Mutating a minibinder against a nuclear transport factor 2 family protein

The starting design is a helical minibinder of 77 residues that rests mainly on its first and third helices. Its target is a nuclear transport factor 2 family protein from a Gemmatimonadota bacterium. The structures are computed models, so every effect on binding is a prediction rather than a measurement.

Target sequence: MPSRLVAPISLLALLACATTEAPAPTPDPEVARAAVDSVLTALHQTASEGAWDLYFALYAPDAVFFGTDATERWSLEEFRGYASGSRGWTYEMTERHVFVDDDASTAWFDERLENAAYGETRGTGVLRRTDDGWKIAQYNLTIPIPNPLAAEFAERIRGLDAAPADTSATPE

Starting design: NDDEEEIKRALAQILQILIEAKAQAEKGGSGSDEKAKKFASILQDIRKSFLKKFSSSGDDDVEEFEQAYQILLSILQ

The predicted pose of the binder on its target:
């Protein structure tokens, strides 16, 4: 004993046994689409549990996340900093479409999601096929505005950007 | 520490392996149940080793590991 050295080696040995049974998928479009779908499902599941190490492992190292606020364009390092302050967030997928290019090197998707705070949102993005599986290169999360409300919300957004906290208006 | 980072890396690799195995199972079917049972057994062995080594360490590390473990099990379902 030291058990510290034995324990890390034991974990690697168990993982090595598992990897001999699960080779990387061939470029079969059906399998590729299913793998991408599973990545996206795991993405939302890990986020809902606040399992951030697993969550961020689903991204390519150079990935970009676009949040629902227009100012939110995050590298993974920035996004991990934001996420670390949260116990998790839940986006329930209700509809998803996954597409894969001819050589199964690139995938893209769109999905409809439900969130308790924001209501319906849309996720879109791109994944790359790597030696370690499909990795998210871009995820864009959007709160879509219904057309009948678009002009009102645009005006309210412009007012928010233009209006300082103006308390110089006459108090009573 | 190095041991904690190695465990985190192993769990992330297991996640990717499970994702690929599940995708193959949805195509082919019959061999997938055996792979899922094998991975569940491997996950239980990893959990046992982690808890044995880190049972007296910080509560945050144990809680984080248990969360990751439960997520990996749910993916096997």
């Amino acid at each position: 004993m030291p058990s510290r050295l034995v324990a890390p080696i034991s974990l690697l040995a168990l993982l090595a046994c598992a990897t001999t049974e699960a080779p990387a998928p061939t470029p079969d479009p059906e399998v590729a689409r299913a793998a991408v779908d599973s990545v996206l499902t795991a993405l939302h599941q890990t986020a809902s549990e606040g399992a951030w190490d697993l969550y961020f492992a689903l991204y390519a190292p150079d990935a970009v996340f676009f949040g629902t606020d227009a100012t939110e364009r995050w590298s993974l390092e920035e996004f991990r900093g934001y996420a670390s302050g949260s116990r998790g967030w839940t986006y329930e997928m209700t509809e998803r479409h996954v597409f894969v290019d001819d050589d199964a090197s690139t995938a893209w998707f769109d999905e409809r999601l439900e969130n308790a705070a924001y209501g319906e949102t849309r996720g879109t993005g791109v994944l790359r096929r790597t030696d370690d599986g499909w990795k998210i290169a871009q995820y864009n999360l959007t709160i879509p505005i219904p057309n009948p409300l678009a002009a009102e919300f645009a005006e309210r957004i412009r007012g928010l950007d233009a209006a300082p906290a103006d308390t110089s208006a006459t108090p009573e | 520490n190095d041991d904690e980072e190695e465990i985190k890396r192993a769990l992330a690799q297991i996640l990717q392996i499970l994702i690929e195995a599940k995708a193959q199972a949805e195509k082919g079917g019959s061999g997938s149940d055996e792979k899922a049972k094998k991975f569940a057994s491997i996950l239980q062995d990893i959990r046992k080793s982690f808890l044995k080594k880190f049972s007296s360490s910080g509560d945050d590390d144990v809680e984080e590991f248990e969360q990751a473990y439960q997520i990996l099990l749910s993916i096997l379902q």

Binder helix 1 runs across target Val31, Ala34, Ala35, Val39, Leu54 and Leu58, with salt bridges to target Asp28 and Asp53. Helix 3 lies along target Gln45, Thr46, Glu49 and Leu54. Each step mutates the working design, meaning the best binder so far, and is compared with it.

The first step is Leu15Ser, at a helix 1 leucine that rests against target Leu54 and Leu58. Predicted affinity falls sharply. The model finds no reliable placement for the binder, probably because a small, polar serine cannot cover this hydrophobic patch.

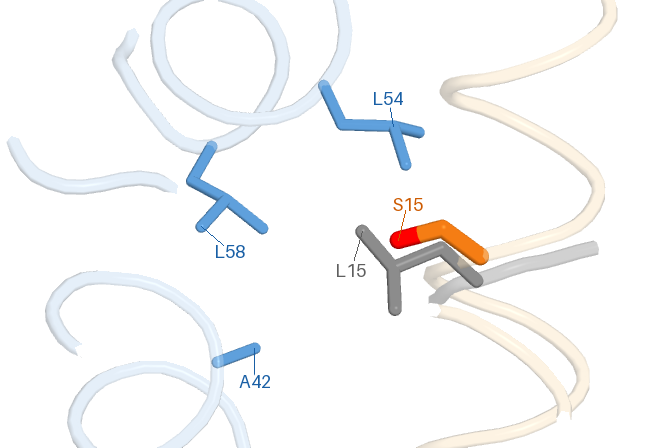
Leu15Ser near target Ala42, Leu54 and Leu58, with the old side chain gray, the new one orange and target residues blue. Here and below, any dashes link polar atoms that lie close in one sampled model; only those that persist from model to model count as bonds in the text.

Lys53Arg changes a helix 2 residue that grazes target Ser3 and Leu5. It is predicted to be neutral and is not kept. Arginine preserves the charge and only brushes target Ser10, so one marginal contact seems to replace another.

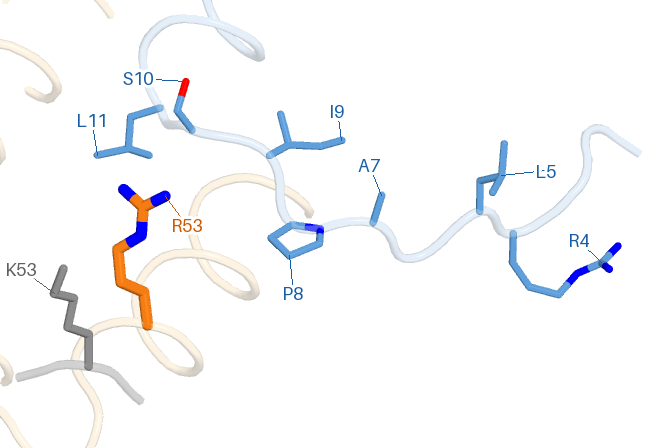
Lys53Arg beside target residues Arg4, Leu5 and Ser10.

Lys8Met and Ile14Leu come together in helix 1, where Lys8 forms a salt bridge with target Asp53 and Ile14 has no lasting target contact. The pair is predicted to be beneficial and enters the working design. Met8 still lies against Asp53, without the salt bridge, and Leu14 reaches target Leu15. Added nonpolar contact may outweigh the lost charge pair, though this step cannot divide the credit.

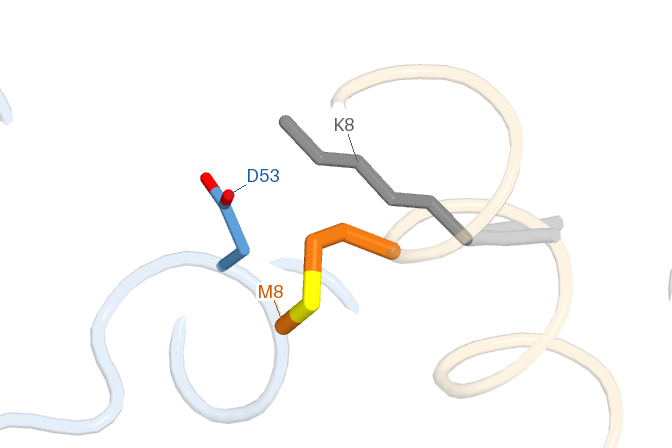
Lys8Met next to target Asp53.

Next are Leu15Val and Lys53Ile, replacing the leucine on target Leu54 and Leu58 and a lysine that skims target Arg4. The variant is predicted to bind more weakly and is dropped. The binder shifts, Ile53 meets target Pro8, and Val15 makes no stable contact. Like serine, valine may be too short for the leucine patch, although either mutation could contribute.

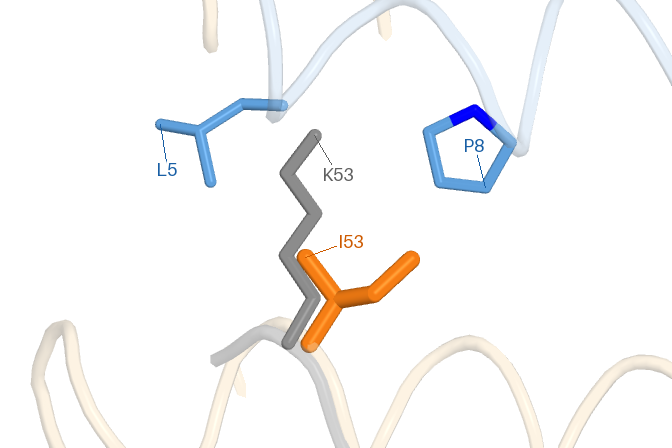
Lys53Ile near target Leu5 and Pro8, with the old binder overlaid on the new pose.

Gln67Lys alters a helix 3 residue in faint contact with target Glu49. Predicted affinity rises, and the lysine is carried forward. It lies along target Glu49 and Ala51 and donates a hydrogen bond to the Glu49 backbone. Its reach and positive charge plausibly suit this acidic spot.

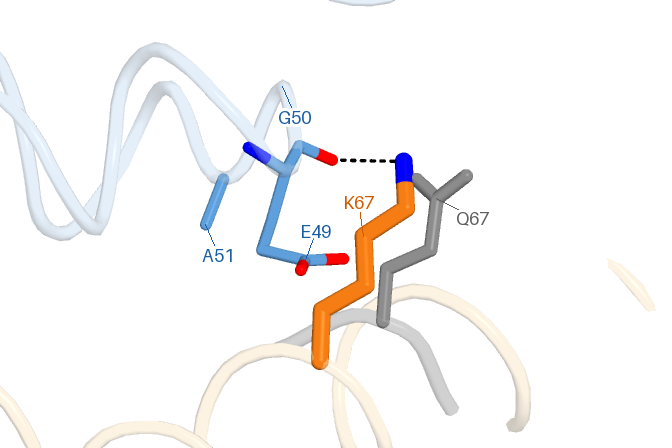
Gln67Lys with target Glu49, Gly50 and Ala51.

Phe39Ile replaces a helix 2 ring that leans on target Ala18. The mutation is predicted to be tolerated, with no real gain, and Phe39 stays. Isoleucine loses the contact, which suggests that it contributes little.

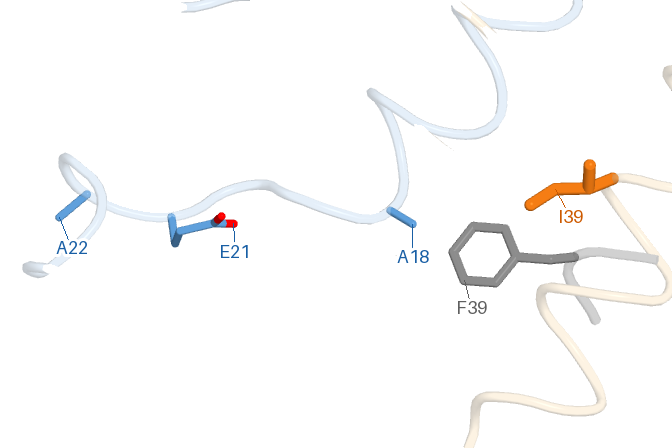
Phe39Ile near target Ala18, Glu21 and Ala22.

Ala21Leu and Ala68Ser follow. Ala21 in helix 1 just reaches target Pro23, while Ala68 in helix 3 sits against target Leu54. The predicted effect is positive, and both join the working design. Leu21 has no persistent target contact, Ser68 stays against Leu54, and binder Glu64 gains a hydrogen bond to the target Asp53 backbone. A subtle reseating may help, but the contacts single out neither mutation.

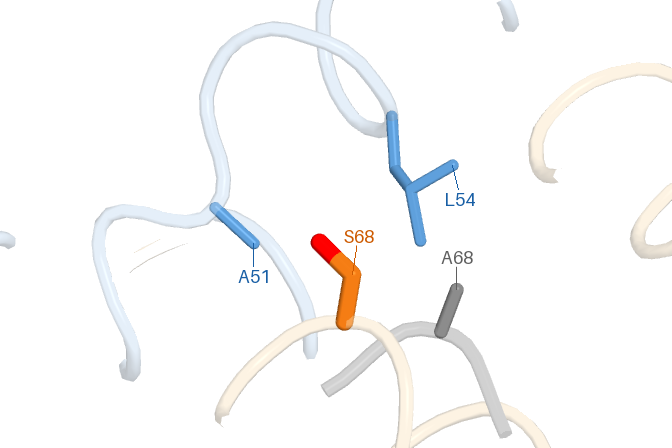
Ala68Ser beside target Ala51 and Leu54.

Gln24Val and Ser74Lys change a glutamine resting on target Val31 and a serine hydrogen-bonded to target Gln45. Together they are predicted to be highly damaging and are discarded. Lys74 forms a salt bridge with target Glu49, but the Gln45 bond is gone, Val24 hardly reaches Val31, and binder Ala23 loses Val31 too. The new charge pair apparently cannot offset these losses.

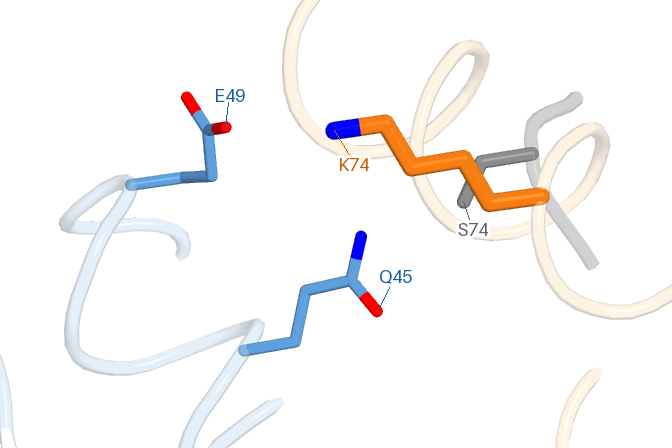
Ser74Lys with target Gln45 and Glu49.

In the next step, Lys27Thr and Ile71Val are combined. Lys27 has salt bridges to target Asp28 and Glu30, and Ile71 nestles among target Gln45, Thr46 and Glu49. Predicted affinity falls steeply, so neither is kept. The pose moves, and Thr27 touches target Glu30 and Val31 with no salt bridge, while Val71 keeps the isoleucine's neighbours. Lost charge pairing is a likely cause, though the smaller valine may also matter.

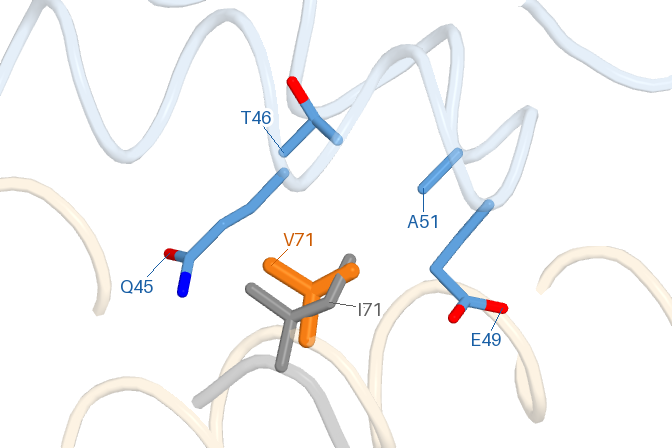
Ile71Val among target Gln45, Thr46, Glu49 and Ala51.

Ala23Glu mutates the helix 1 alanine that fits against target Val31, Ala34 and Ala35. It is predicted to be strongly deleterious and is set aside. No dependable pose emerges, presumably because this close, nonpolar surface has neither room nor a partner for a carboxylate.

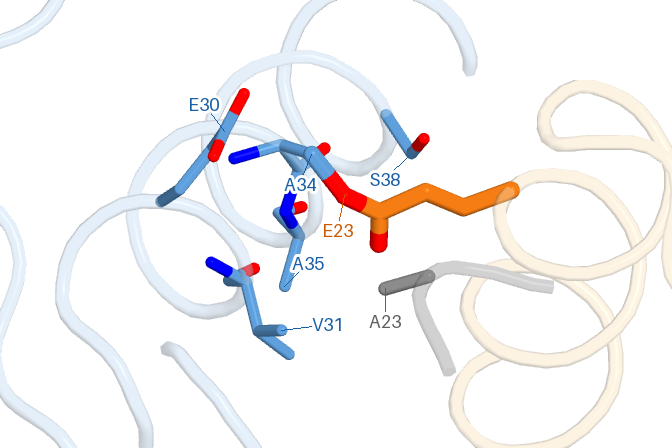
Ala23Glu facing target Val31, Ala34 and Ala35.

Lys38Ala shortens a helix 2 side chain lying against target Cys17. Predicted affinity is essentially unchanged, and the working design retains Lys38. The contact disappears and the binder shifts, so this interaction looks dispensable.

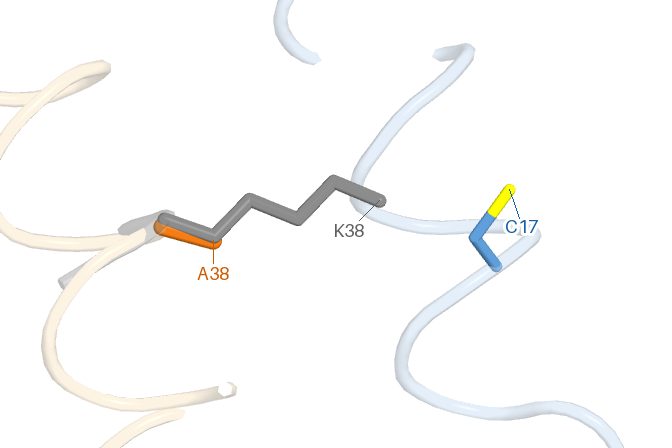
Lys38Ala near target Cys17.

Ile42Arg is then paired with Lys67Arg. Ile42 in helix 2 touches target Leu14, and Lys67 bonds to the target Glu49 backbone while sitting near the like charge of target Arg87. The predicted effect is negative, and the pair is dropped. In a shifted pose, Arg67 bonds to the backbones of both Glu49 and Gly50, but Arg42 leaves Leu14. Losing that hydrophobic contact may be the cost, although neither arginine is tested alone.

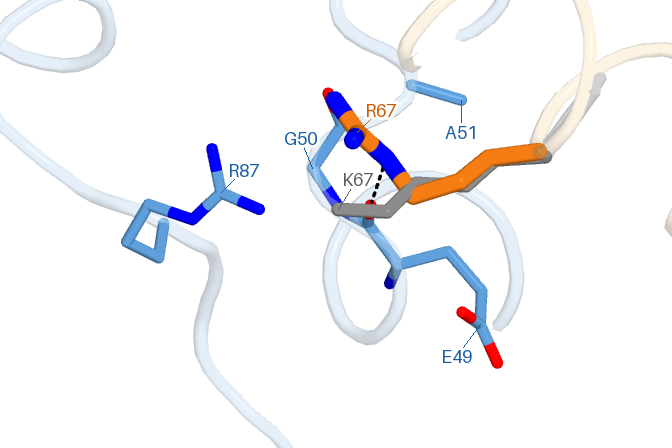
Lys67Arg with target Glu49, Gly50 and Arg87.

Met8Gln and Lys38Ala replace the residues touching target Asp53 and Cys17, respectively. This variant is predicted to bind more weakly and is not adopted. The binder moves, Gln8 remains against Asp53, and Ala38 again lacks a contact. Since Lys38Ala alone is predicted to be neutral, suspicion falls on the glutamine.

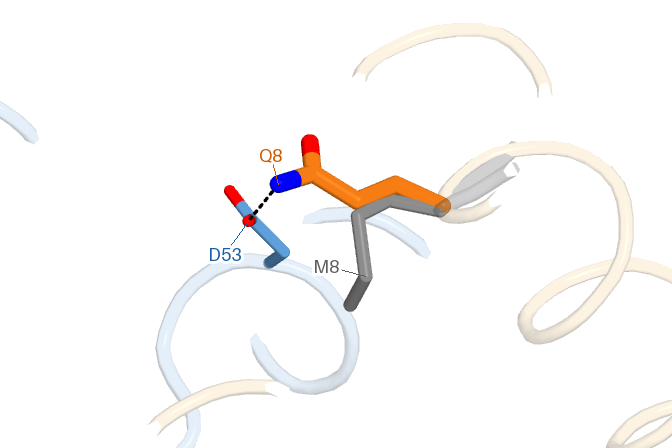
Met8Gln alongside target Asp53.

Ile71Val and Ser74Lys now appear together, changing the helix 3 residues that share target Gln45. The predicted effect is strongly negative, and both are discarded. The pose shifts, and Val71 keeps target Thr46 and Glu49 while Lys74 pairs with Glu49, leaving neither on Gln45. Releasing Gln45 may loosen this end of the helix, but the individual effects are unresolved.

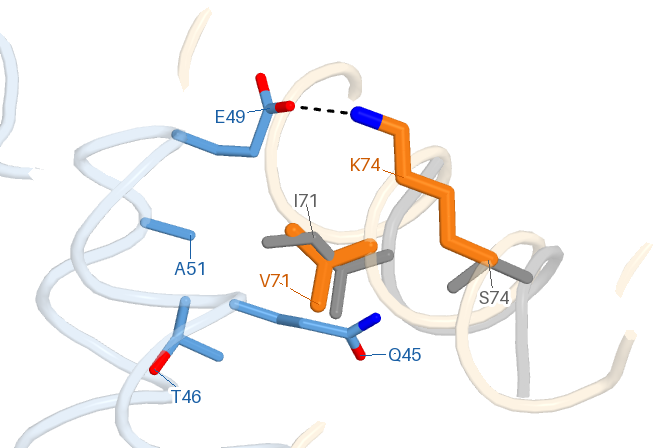
Ile71Val and Ser74Lys near target Gln45, Thr46 and Glu49.

Met8Gln is tried by itself, again at the methionine against target Asp53. Predicted affinity falls, and Met8 stays. Glutamine keeps that contact, although binder Lys67 no longer lies along the side of target Glu49. The contacts explain this only partly, but methionine's nonpolar character seems preferable to an amide of similar size.

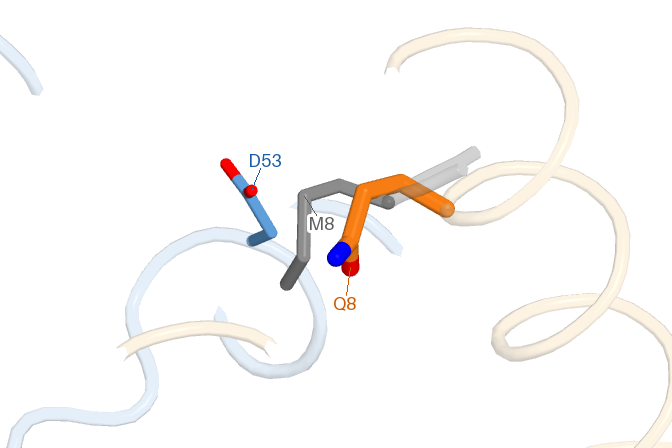
Met8Gln with target Asp53.

Glu63Gln and Ser68Trp change a salt bridge partner of target Arg87 and the serine beside target Leu54. The combination is predicted to be severely damaging and is not kept. Gln63 loses Arg87, and Trp68 touches Leu54 in a displaced pose where binder Leu15 loses target Leu58. The bulky ring may wedge the surfaces apart, and the missing salt bridge could add to the harm.

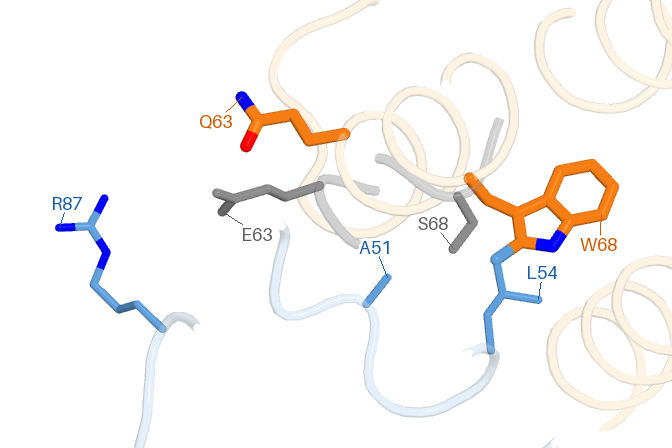
Ser68Trp and Glu63Gln near target Ala51, Leu54 and Arg87.

Lys67Glu reverses the charge of the residue bonded to the target Glu49 backbone. Predicted affinity falls a long way, so the lysine remains. Glu67 cannot donate that hydrogen bond and places a negative charge near Glu49. Repulsion would fit the predicted order at this position, with lysine ahead of both glutamine and glutamate.

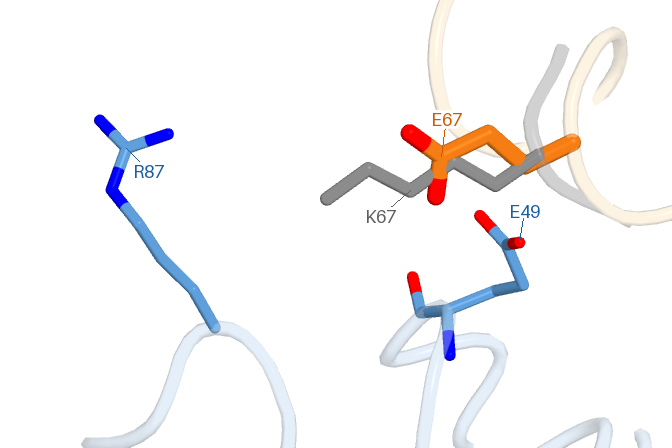
Lys67Glu with target Glu49 and Arg87.

Ile19Leu and Ala23Met alter neighbouring turns of helix 1. Ile19 covers target Ala35, Ser38 and Val39, and Ala23 meets target Val31, Ala34 and Ala35. The variant is predicted to bind far more weakly and is dropped. Leu19 reaches toward target Ala42, both new residues lose Ala35, and binder Lys27 loses Val31. Methionine, like glutamate, may be too large at position 23, though the change at 19 could share the blame.

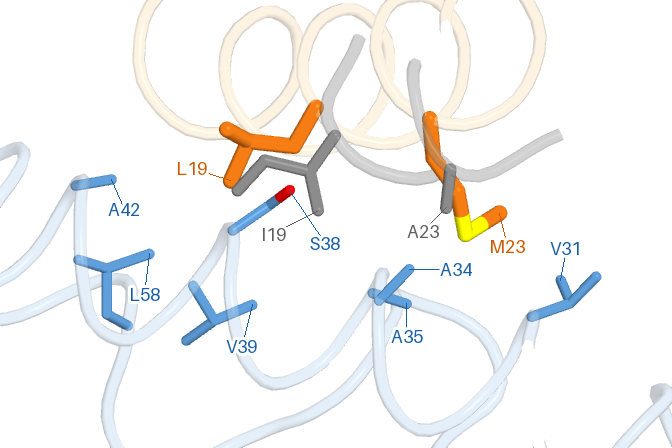
Ile19Leu and Ala23Met along target Val31, Ala34, Ala35, Ser38, Val39 and Ala42.

The best design overall carries Lys8Met, Ile14Leu, Ala21Leu, Gln67Lys and Ala68Ser. It is predicted to bind far more tightly than the starting design, and its interface is modelled with confidence.

Final design: NDDEEEIMRALAQLLQILIELKAQAEKGGSGSDEKAKKFASILQDIRKSFLKKFSSSGDDDVEEFEKSYQILLSILQ

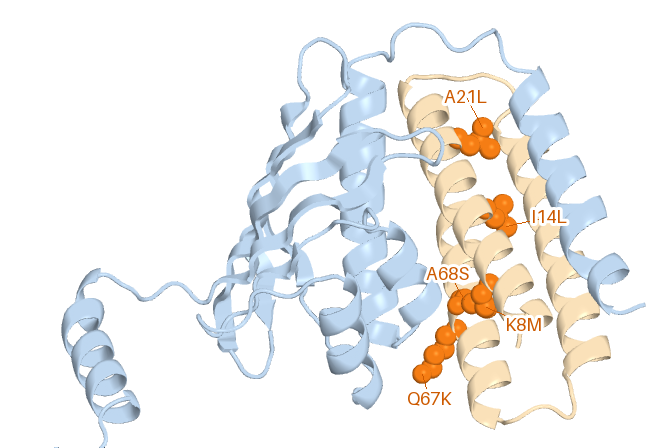
The final complex, with the target pale blue, the binder pale orange and side chains that differ from the start as orange spheres.

On binder helix 1, the predictions favor a full-length leucine at 15 for target Leu54 and Leu58, a small alanine at 23 for target Val31, Ala34 and Ala35, and methionine over glutamine at 8. On helix 3, they favor lysine at 67, offering a positive charge and a hydrogen bond donor to target Glu49.

Evidence from paired mutations is less direct, but supports keeping the branched hydrophobes Ile19 and Ile71, a small residue at 68, Ser74 for target Gln45, and Lys27 and Glu63 for their salt bridges. The helix 2 positions 38, 39 and 53 appear forgiving of the single changes tried. The predictions argue against shrinking Leu15, putting bulk at 23 or 68, placing an acid at 23 or 67, and trading a close fit for a new salt bridge.